The target is the archaeal enzyme 3,4-dihydroxy-2-butanone 4-phosphate synthase.

Target sequence: MGGLEKAVSALIKGEFVMLHDGKGRENEADMVLLAERITPEKVRQMRKDAGGLICVSMDMIAAKRLKLPFALSVLEAAKNPLAPMGRKKTAYGDMPAFSISINHLSTFTGITDNDRAKTILEFAKLVKRKGGVSEFKGNFRAIGHVFLLVSRGLENRRGHTELSVELAKRAGANPVLVLCEMLSDTGNAATRQEAMYYARKKKLAFLEGKELVRG

Starting minibinder sequence: SKYAGLSMEEKKKVFLKLLEKELAEMEEEMKNEEGYDPNSAEDFEKFKEEVRSMVDNDAFVDKYLAEK

The predicted pose of the binder on its target:
Amino acid sequence: MGGLEKAVSALIKGEFVMLHDGKGRENEADMVLLAERITPEKVRQMRKDAGGLICVSMDMIAAKRLKLPFALSVLEAAKNPLAPMGRKKTAYGDMPAFSISINHLSTFTGITDNDRAKTILEFAKLVKRKGGVSEFKGNFRAIGHVFLLVSRGLENRRGHTELSVELAKRAGANPVLVLCEMLSDTGNAATRQEAMYYARKKKLAFLEGKELVRG
Amino acid sequence: SKYAGLSMEEKKKVFLKLLEKELAEMEEEMKNEEGYDPNSAEDFEKFKEEVRSMVDNDAFVDKYLAEK
């Protein structure tokens, strides 16, 4: 069973996949999970073992259905004088995938393992049933603790956002995923070696992003 | 941690001893998995070399030992 096939199988089973985007970009590994498989225990695992920002990626189809903007578009539509700051590319040459952040209305602070799991799960369910803007507005608050990322498509960008969405598509699954960057106690991103060791120890699939681009 | 009182030099020696034991256990488990072949063995040797180099990462050594 090849590396991509192992990752697809793991994702469908509700297991984390470790996804590395390559030396020519961020050179970072994310813990990746189908958002519909989230539990508070999995949020805790991401918090304790990865430590990065917990985000939810989605394809452009879902984003358009829900009228989710890129964050820069909001600043520009408001004619905010800070909009030029958002046009600056990252150190690795890309425009960020960030949209807005959300909490489910039933959460308390929104930041706890239970609250983030609730927000993530209910968002994944909404997308899966093809819910619209009215249902979205009725159940979620903007400016929350779960950050939404919108895929620009692999032909336009090759970040974890796009790679994770492609992985879900290859799995025939709902293209909504939880991502969390793996950080190191050095203060930097976990090295590829650290991420590979973690994946082996936890018996997780480890996938290089190039496998999703070339095949 | 039971290793907190050691110098970093001492910690690295303990780290390598414990790591080699863990790698040997992983290798034995891998040999019993479906799909084991000579490429699996070669890949695992490369993995072992990469993981051993983490001895130069003081923060990782400390975290590894704290979990023991």

Every structure and binding effect described here is predicted by computation, not measured.

## Trial 1

What does E22T, in the binder's first helix, do to predicted binding?

Result: It is expected to hurt badly. In the starting design, E22 hydrogen-bonds to the target's Y197 and lies against it. With threonine there, the binder has no reliably modelled position on the target. The short, branched side chain probably cannot reach the tyrosine as glutamate does.

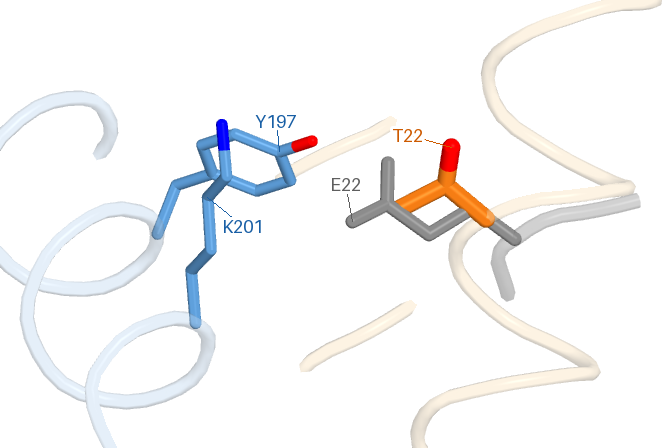
E22T beside target Y197 and K201, with the old side chain in gray, the new one in orange and target residues in blue. Each close-up shows one of several predicted models, with close polar atoms joined by dashes; only those that persist from model to model count as bonds in the text.

## Trial 2

How does the starting design respond to E22N at the same position?

Result: This mutation is predicted to impair binding severely. Again no dependable complex emerges. Asparagine can form hydrogen bonds, but like threonine it is shorter than glutamate and uncharged. Polarity alone seems insufficient next to target Y197, and length, charge or both may matter.

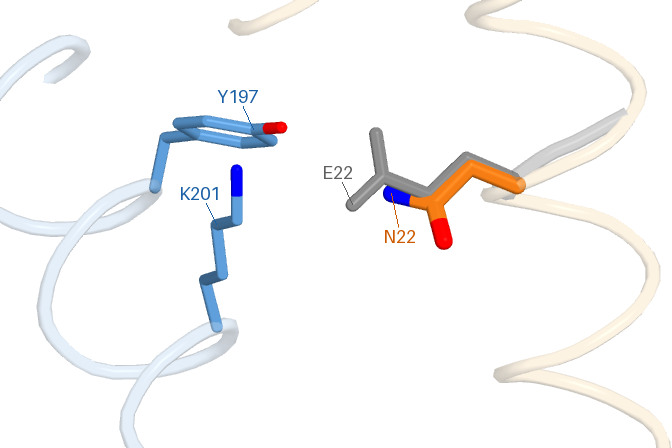
E22N near target Y197 and K201, with the variant overlaid on the earlier design's pose.

## Trial 3

What follows from K63M, in the binder's third helix?

Result: The mutation is expected to hurt. K63 only grazes the target's D185, yet the methionine variant cannot be placed with confidence. A positive charge near that aspartate may be useful, though so faint a contact does not fully explain the outcome.

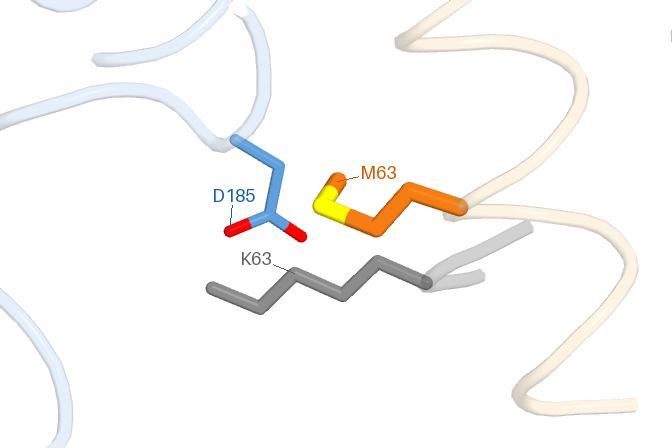
K63M and the target's D185.

## Trial 4

How does E50H, in the binder's second helix, fare?

Result: It is predicted to impair binding greatly. E50 forms a salt bridge with target R192 and rests against Q193, whereas the histidine variant has no trustworthy binding arrangement. Histidine is mostly neutral and cannot replace a carboxylate as the partner of an arginine, which is the likely problem.

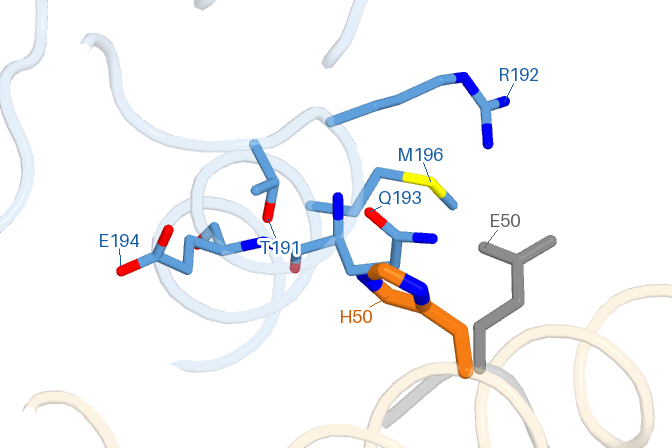
E50H near target T191, R192, Q193, E194 and M196, with the variant overlaid on the earlier design's pose.

## Trial 5

What is the effect of E29M, late in the binder's first helix?

Result: E29M is expected to hurt. The glutamate makes a salt bridge with K203, on a target loop, and with methionine the model of the complex becomes uncertain. Methionine offers length but no charge, so this lysine appears to favor an acidic neighbor. The starting design remains the best so far.

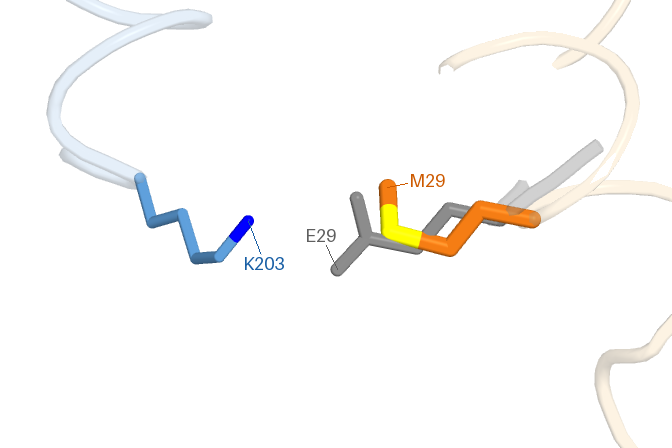
E29M by target K203, with the variant overlaid on the earlier design's pose.

## Trial 6

What happens with M30E, one residue further along the binder?

Result: The mutation is predicted to improve binding. M30 hardly reaches the target's R200, while E30 forms a salt bridge with it. Three more salt bridges appear: binder E22 with target K201, binder E33 with target K203, and binder D43 with target R200.

The added acid plausibly settles the binder against this whole positively charged patch. M30E is kept, and this variant becomes the best design so far.

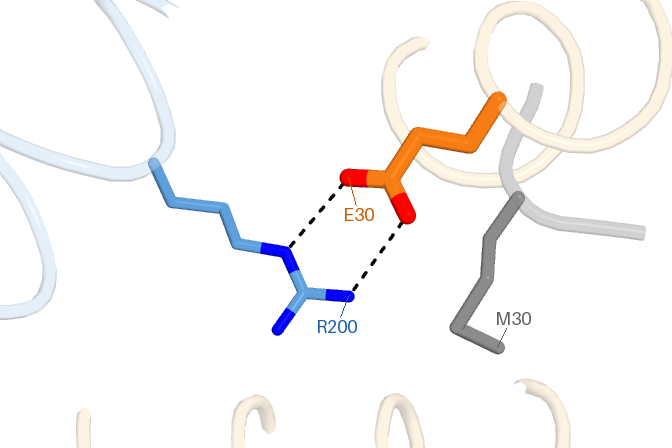
M30E and the target's R200.

## Trial 7

With E30 in place, what does L19F in the binder's first helix do?

Result: It is expected to help. L19 only brushes target Y197, whereas the larger phenylalanine packs against it, probably covering more of the aromatic ring. Elsewhere, binder K63 gains a salt bridge with target D185, and binder K68 no longer sits near the like-charged target K201. Binder Y64 gives up its packing against Y197.

These shifts may also contribute to the outcome. L19F joins M30E in the best design so far.

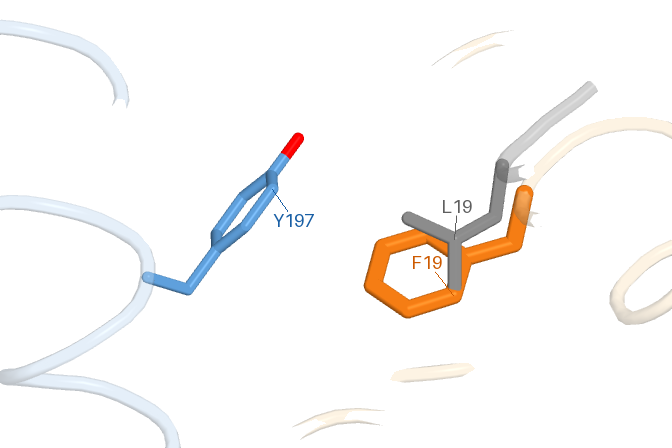
L19F and the target's Y197.

## Trial 8

How does the pair E50K/V51Y, in the binder's second helix, compare with the best design so far?

Result: Together the mutations are predicted to impair binding sharply. Beforehand, E50 pairs with target R192, hydrogen-bonds to Q193 and lies against M196, while binder V51 packs against target Y197. The double mutant has no credible modelled position.

Lysine would bring a positive charge toward the arginine, and tyrosine may be too bulky for the space valine fills. Because both change at once, neither can be singled out.

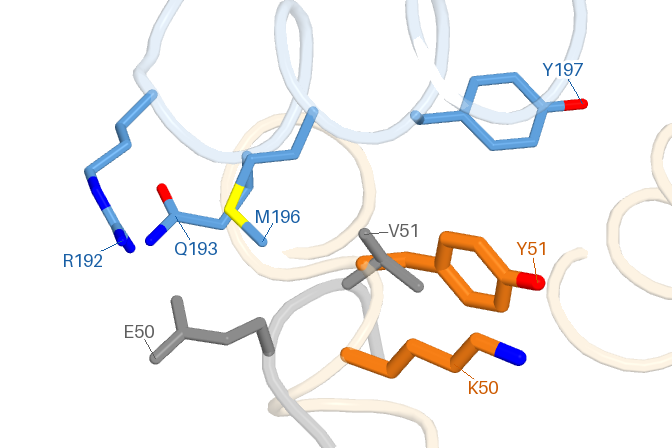
E50K/V51Y near target R192, Q193, M196 and Y197, with the variant overlaid on the earlier design's pose.

## Trial 9

What comes of E30N, in the binder's first helix?

Result: This change is expected to hurt. The salt bridge from E30 to target R200 disappears, and asparagine makes no lasting contact with the target. Binder D43 also loses its bridge to R200, as does binder K63 to target D185.

Glutamate outperforms both nonpolar methionine and polar asparagine here, which suggests that a negative charge on a long side chain is what suits the position. E30 stays.

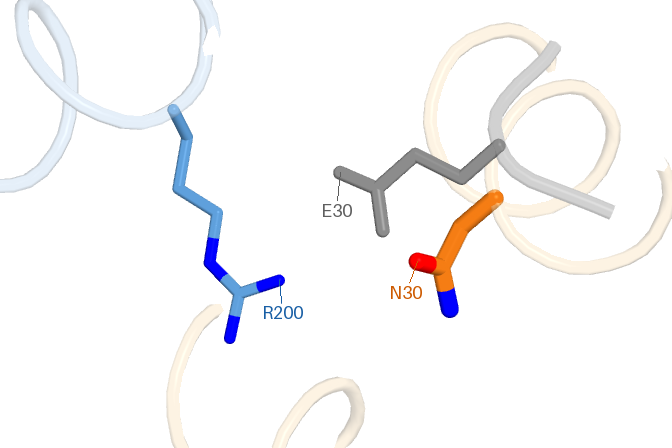
E30N and the target's R200.

## Trial 10

What does M54L/A59V, spanning the binder's second and third helices, do?

Result: The pair is predicted to improve binding. L54 packs against the same target residues as M54 did: Q193, E194 and Y197. V59 lies against target D185 and T186, where A59 in the preceding best design meets only T186.

Leucine is less flexible than methionine and may fit more snugly, while valine adds nonpolar surface. This trial alone cannot divide the credit. Both mutations are carried into the new best design so far.

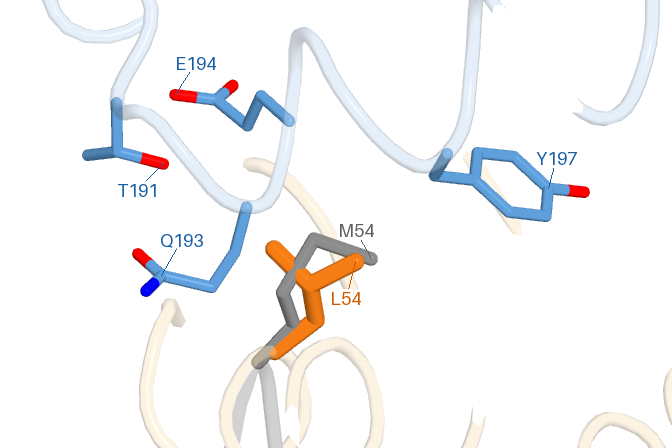
M54L among target T191, Q193, E194 and Y197.

## Trial 11

How does E50Q, in the binder's second helix, affect the prediction?

Result: It is expected to hurt a great deal. The contacts of E50 with target R192, Q193 and M196 all vanish, and Q50 merely skims target T186 and T191. Glutamine has nearly the size and shape of glutamate and can still form hydrogen bonds, so the missing negative charge is the most likely cause.

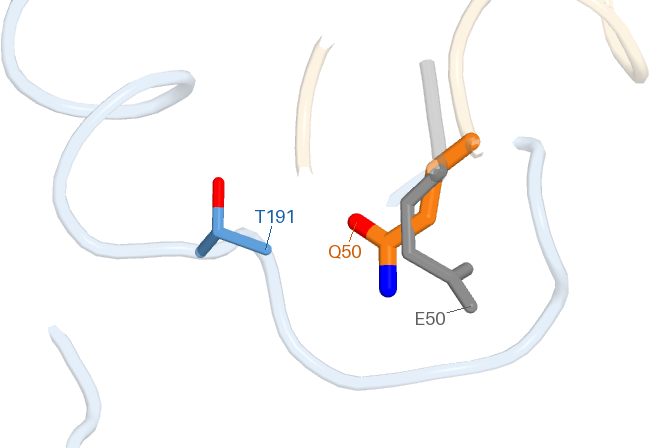
E50Q near target T191, with the earlier binder overlaid on the new pose.

## Trial 12

What about K13V, early in the binder's first helix?

Result: Predicted binding is essentially unchanged. Neither lysine nor valine makes a persistent contact with the target at this position. Lying outside the interface probably lets it tolerate a change in both charge and shape. The best design so far keeps K13.

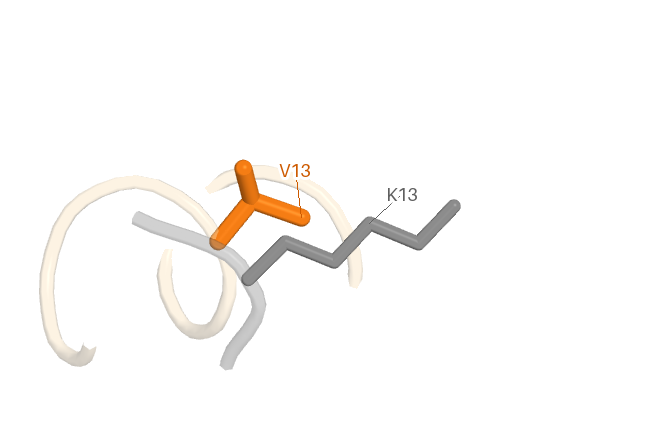
K13V, with no target residue close enough to be drawn.

## Trial 13

What is the outcome of F19Q, in the binder's first helix?

Result: F19Q is predicted to impair binding. Phenylalanine packs against target Y197, but glutamine makes only glancing contact. Binder E22 also stops packing against that tyrosine, and although binder Y64 returns to it, this apparently does not compensate.

Of leucine, glutamine and phenylalanine, only the aromatic residue engages Y197 well, suggesting that a broad, flat side chain suits this spot. F19 stays.

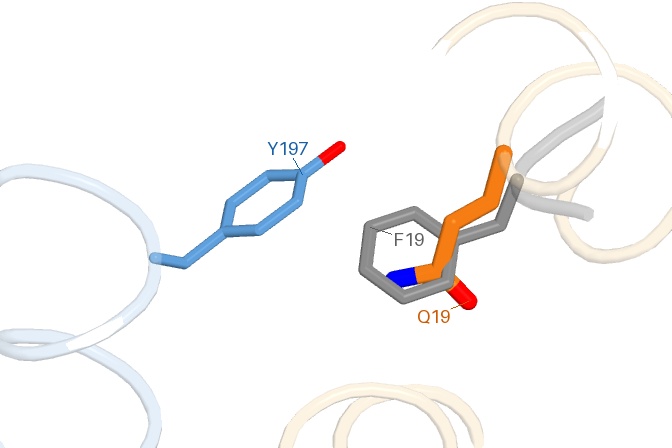
F19Q and the target's Y197.

## Trial 14

How does S40D, in the binder's second helix, turn out?

Result: It is expected to make little difference. S40 has no stable contact with the target, while D40 forms a salt bridge with the target's K6. An ion pair at the edge of an interface may gain little over leaving both charges in water, so a new contact need not mean a better design. The mutation is not adopted.

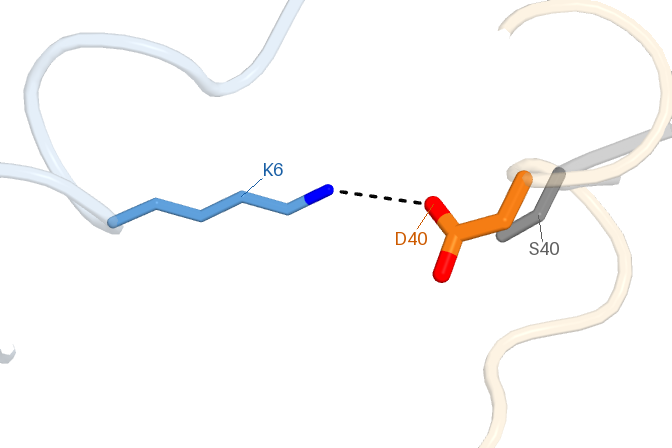
S40D and the target's K6.

## Trial 15

What happens when V59A restores the original residue in the binder's third helix?

Result: The predicted effect on binding is about neutral. Alanine here packs against target D185 and T186, just as valine does, although binder K63 loses its salt bridge with D185.

This variant retains L54 and holds its ground without V59, which points to M54L as the main source of the gain in trial 10. The best design so far keeps V59.

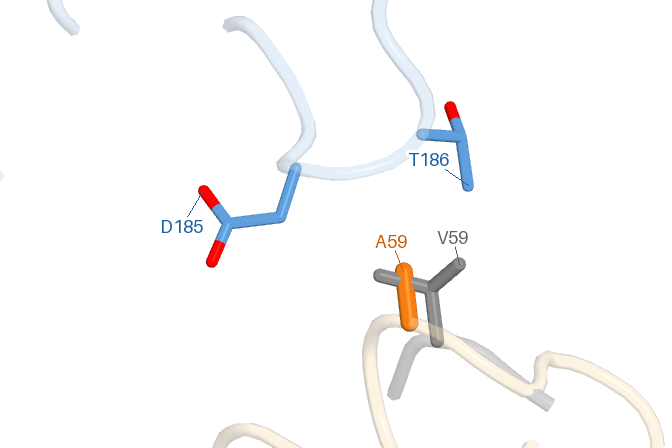
V59A beside target D185 and T186.

## Trial 16

What does E50D do in the binder's second helix?

Result: Binding is predicted to stay about the same. The shorter aspartate keeps the salt bridge with target R192 and the packing against M196, but drops the hydrogen bond to Q193.

Set beside the histidine and glutamine variants, this suggests that negative charge is the essential feature at position 50, with exact length and the hydrogen bond secondary. E50 is retained.

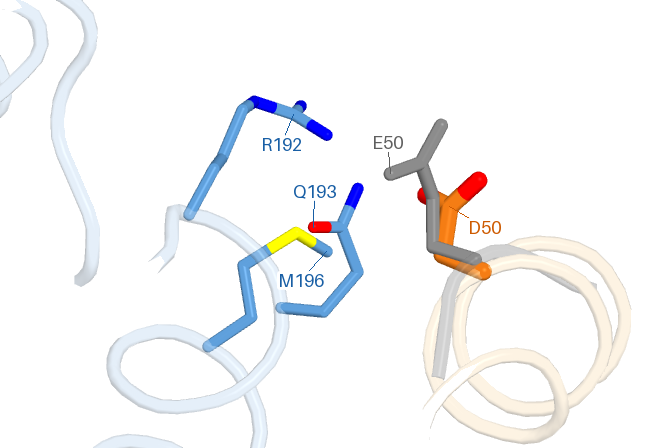
E50D beside target R192, Q193 and M196.

## Trial 17

How does Y64T, in the binder's third helix, change the prediction?

Result: The mutation is expected to hurt. Y64 has only marginal contact with target Y197 in the best design so far, and T64 has no consistent contact at all. So small a loss does not readily explain the outcome. The tyrosine may support the binder's own fold, or threonine may suit the helix poorly. Y64 stays.

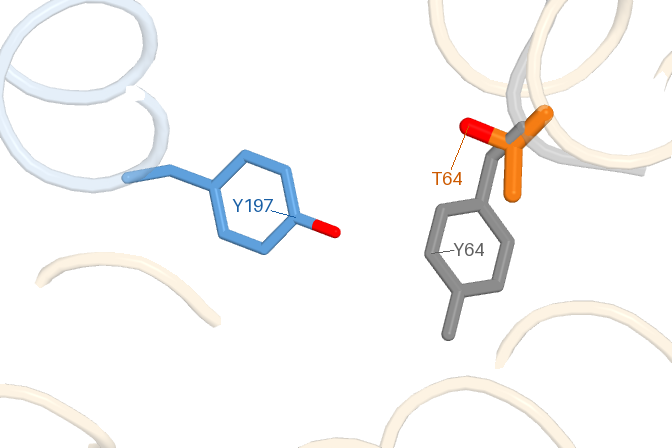
Y64T and the target's Y197.

## What the predictions favor

The best design overall comes from trial 10 and carries L19F/M30E/M54L/A59V. It is predicted to bind far better than the starting design, and its interface is modelled with confidence.

Final sequence: SKYAGLSMEEKKKVFLKLFEKELAEMEEEEKNEEGYDPNSAEDFEKFKEEVRSLVDNDVFVDKYLAEK

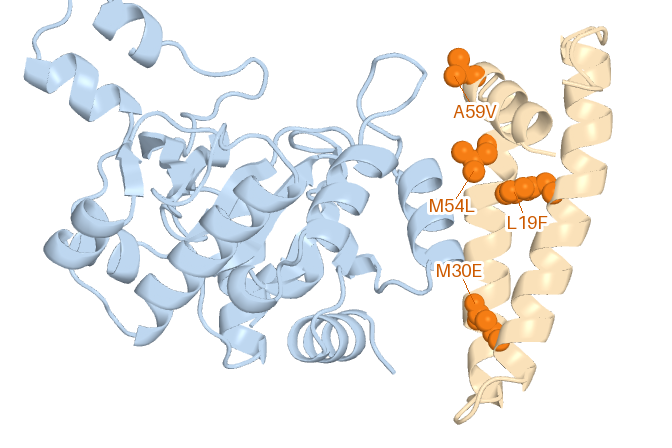
The whole final complex, with the target in pale blue, the binder in pale orange and side chains that differ from the start as orange spheres.

The modelled interface centers on the target's Y197, surrounded by binder F19, F47, V51, L54 and F60, with E22 supplying a hydrogen bond. The predictions favor an aromatic residue at binder position 19, glutamate at 22 and probably leucine at 54. Binder M26, F44 and F47 add nonpolar packing against target R200, though these positions are untested.

Around this core, the target's positive charges call for acidic partners. Binder E50 pairs with target R192, E30 and D43 with R200, E22 with K201, and E29 and E33 with K203. Position 50 accepts glutamate or aspartate. Near target D185 and T186, the predictions favor lysine at binder position 63 and allow alanine or valine at 59.

The changes to avoid are removing the negative charge at binder position 22, 29, 30 or 50, with the largest predicted losses at 22 and 50, and trading F19 or Y64 for a smaller polar residue. The mutations tried outside the main interface, even one that adds a salt bridge, bring no predicted gain.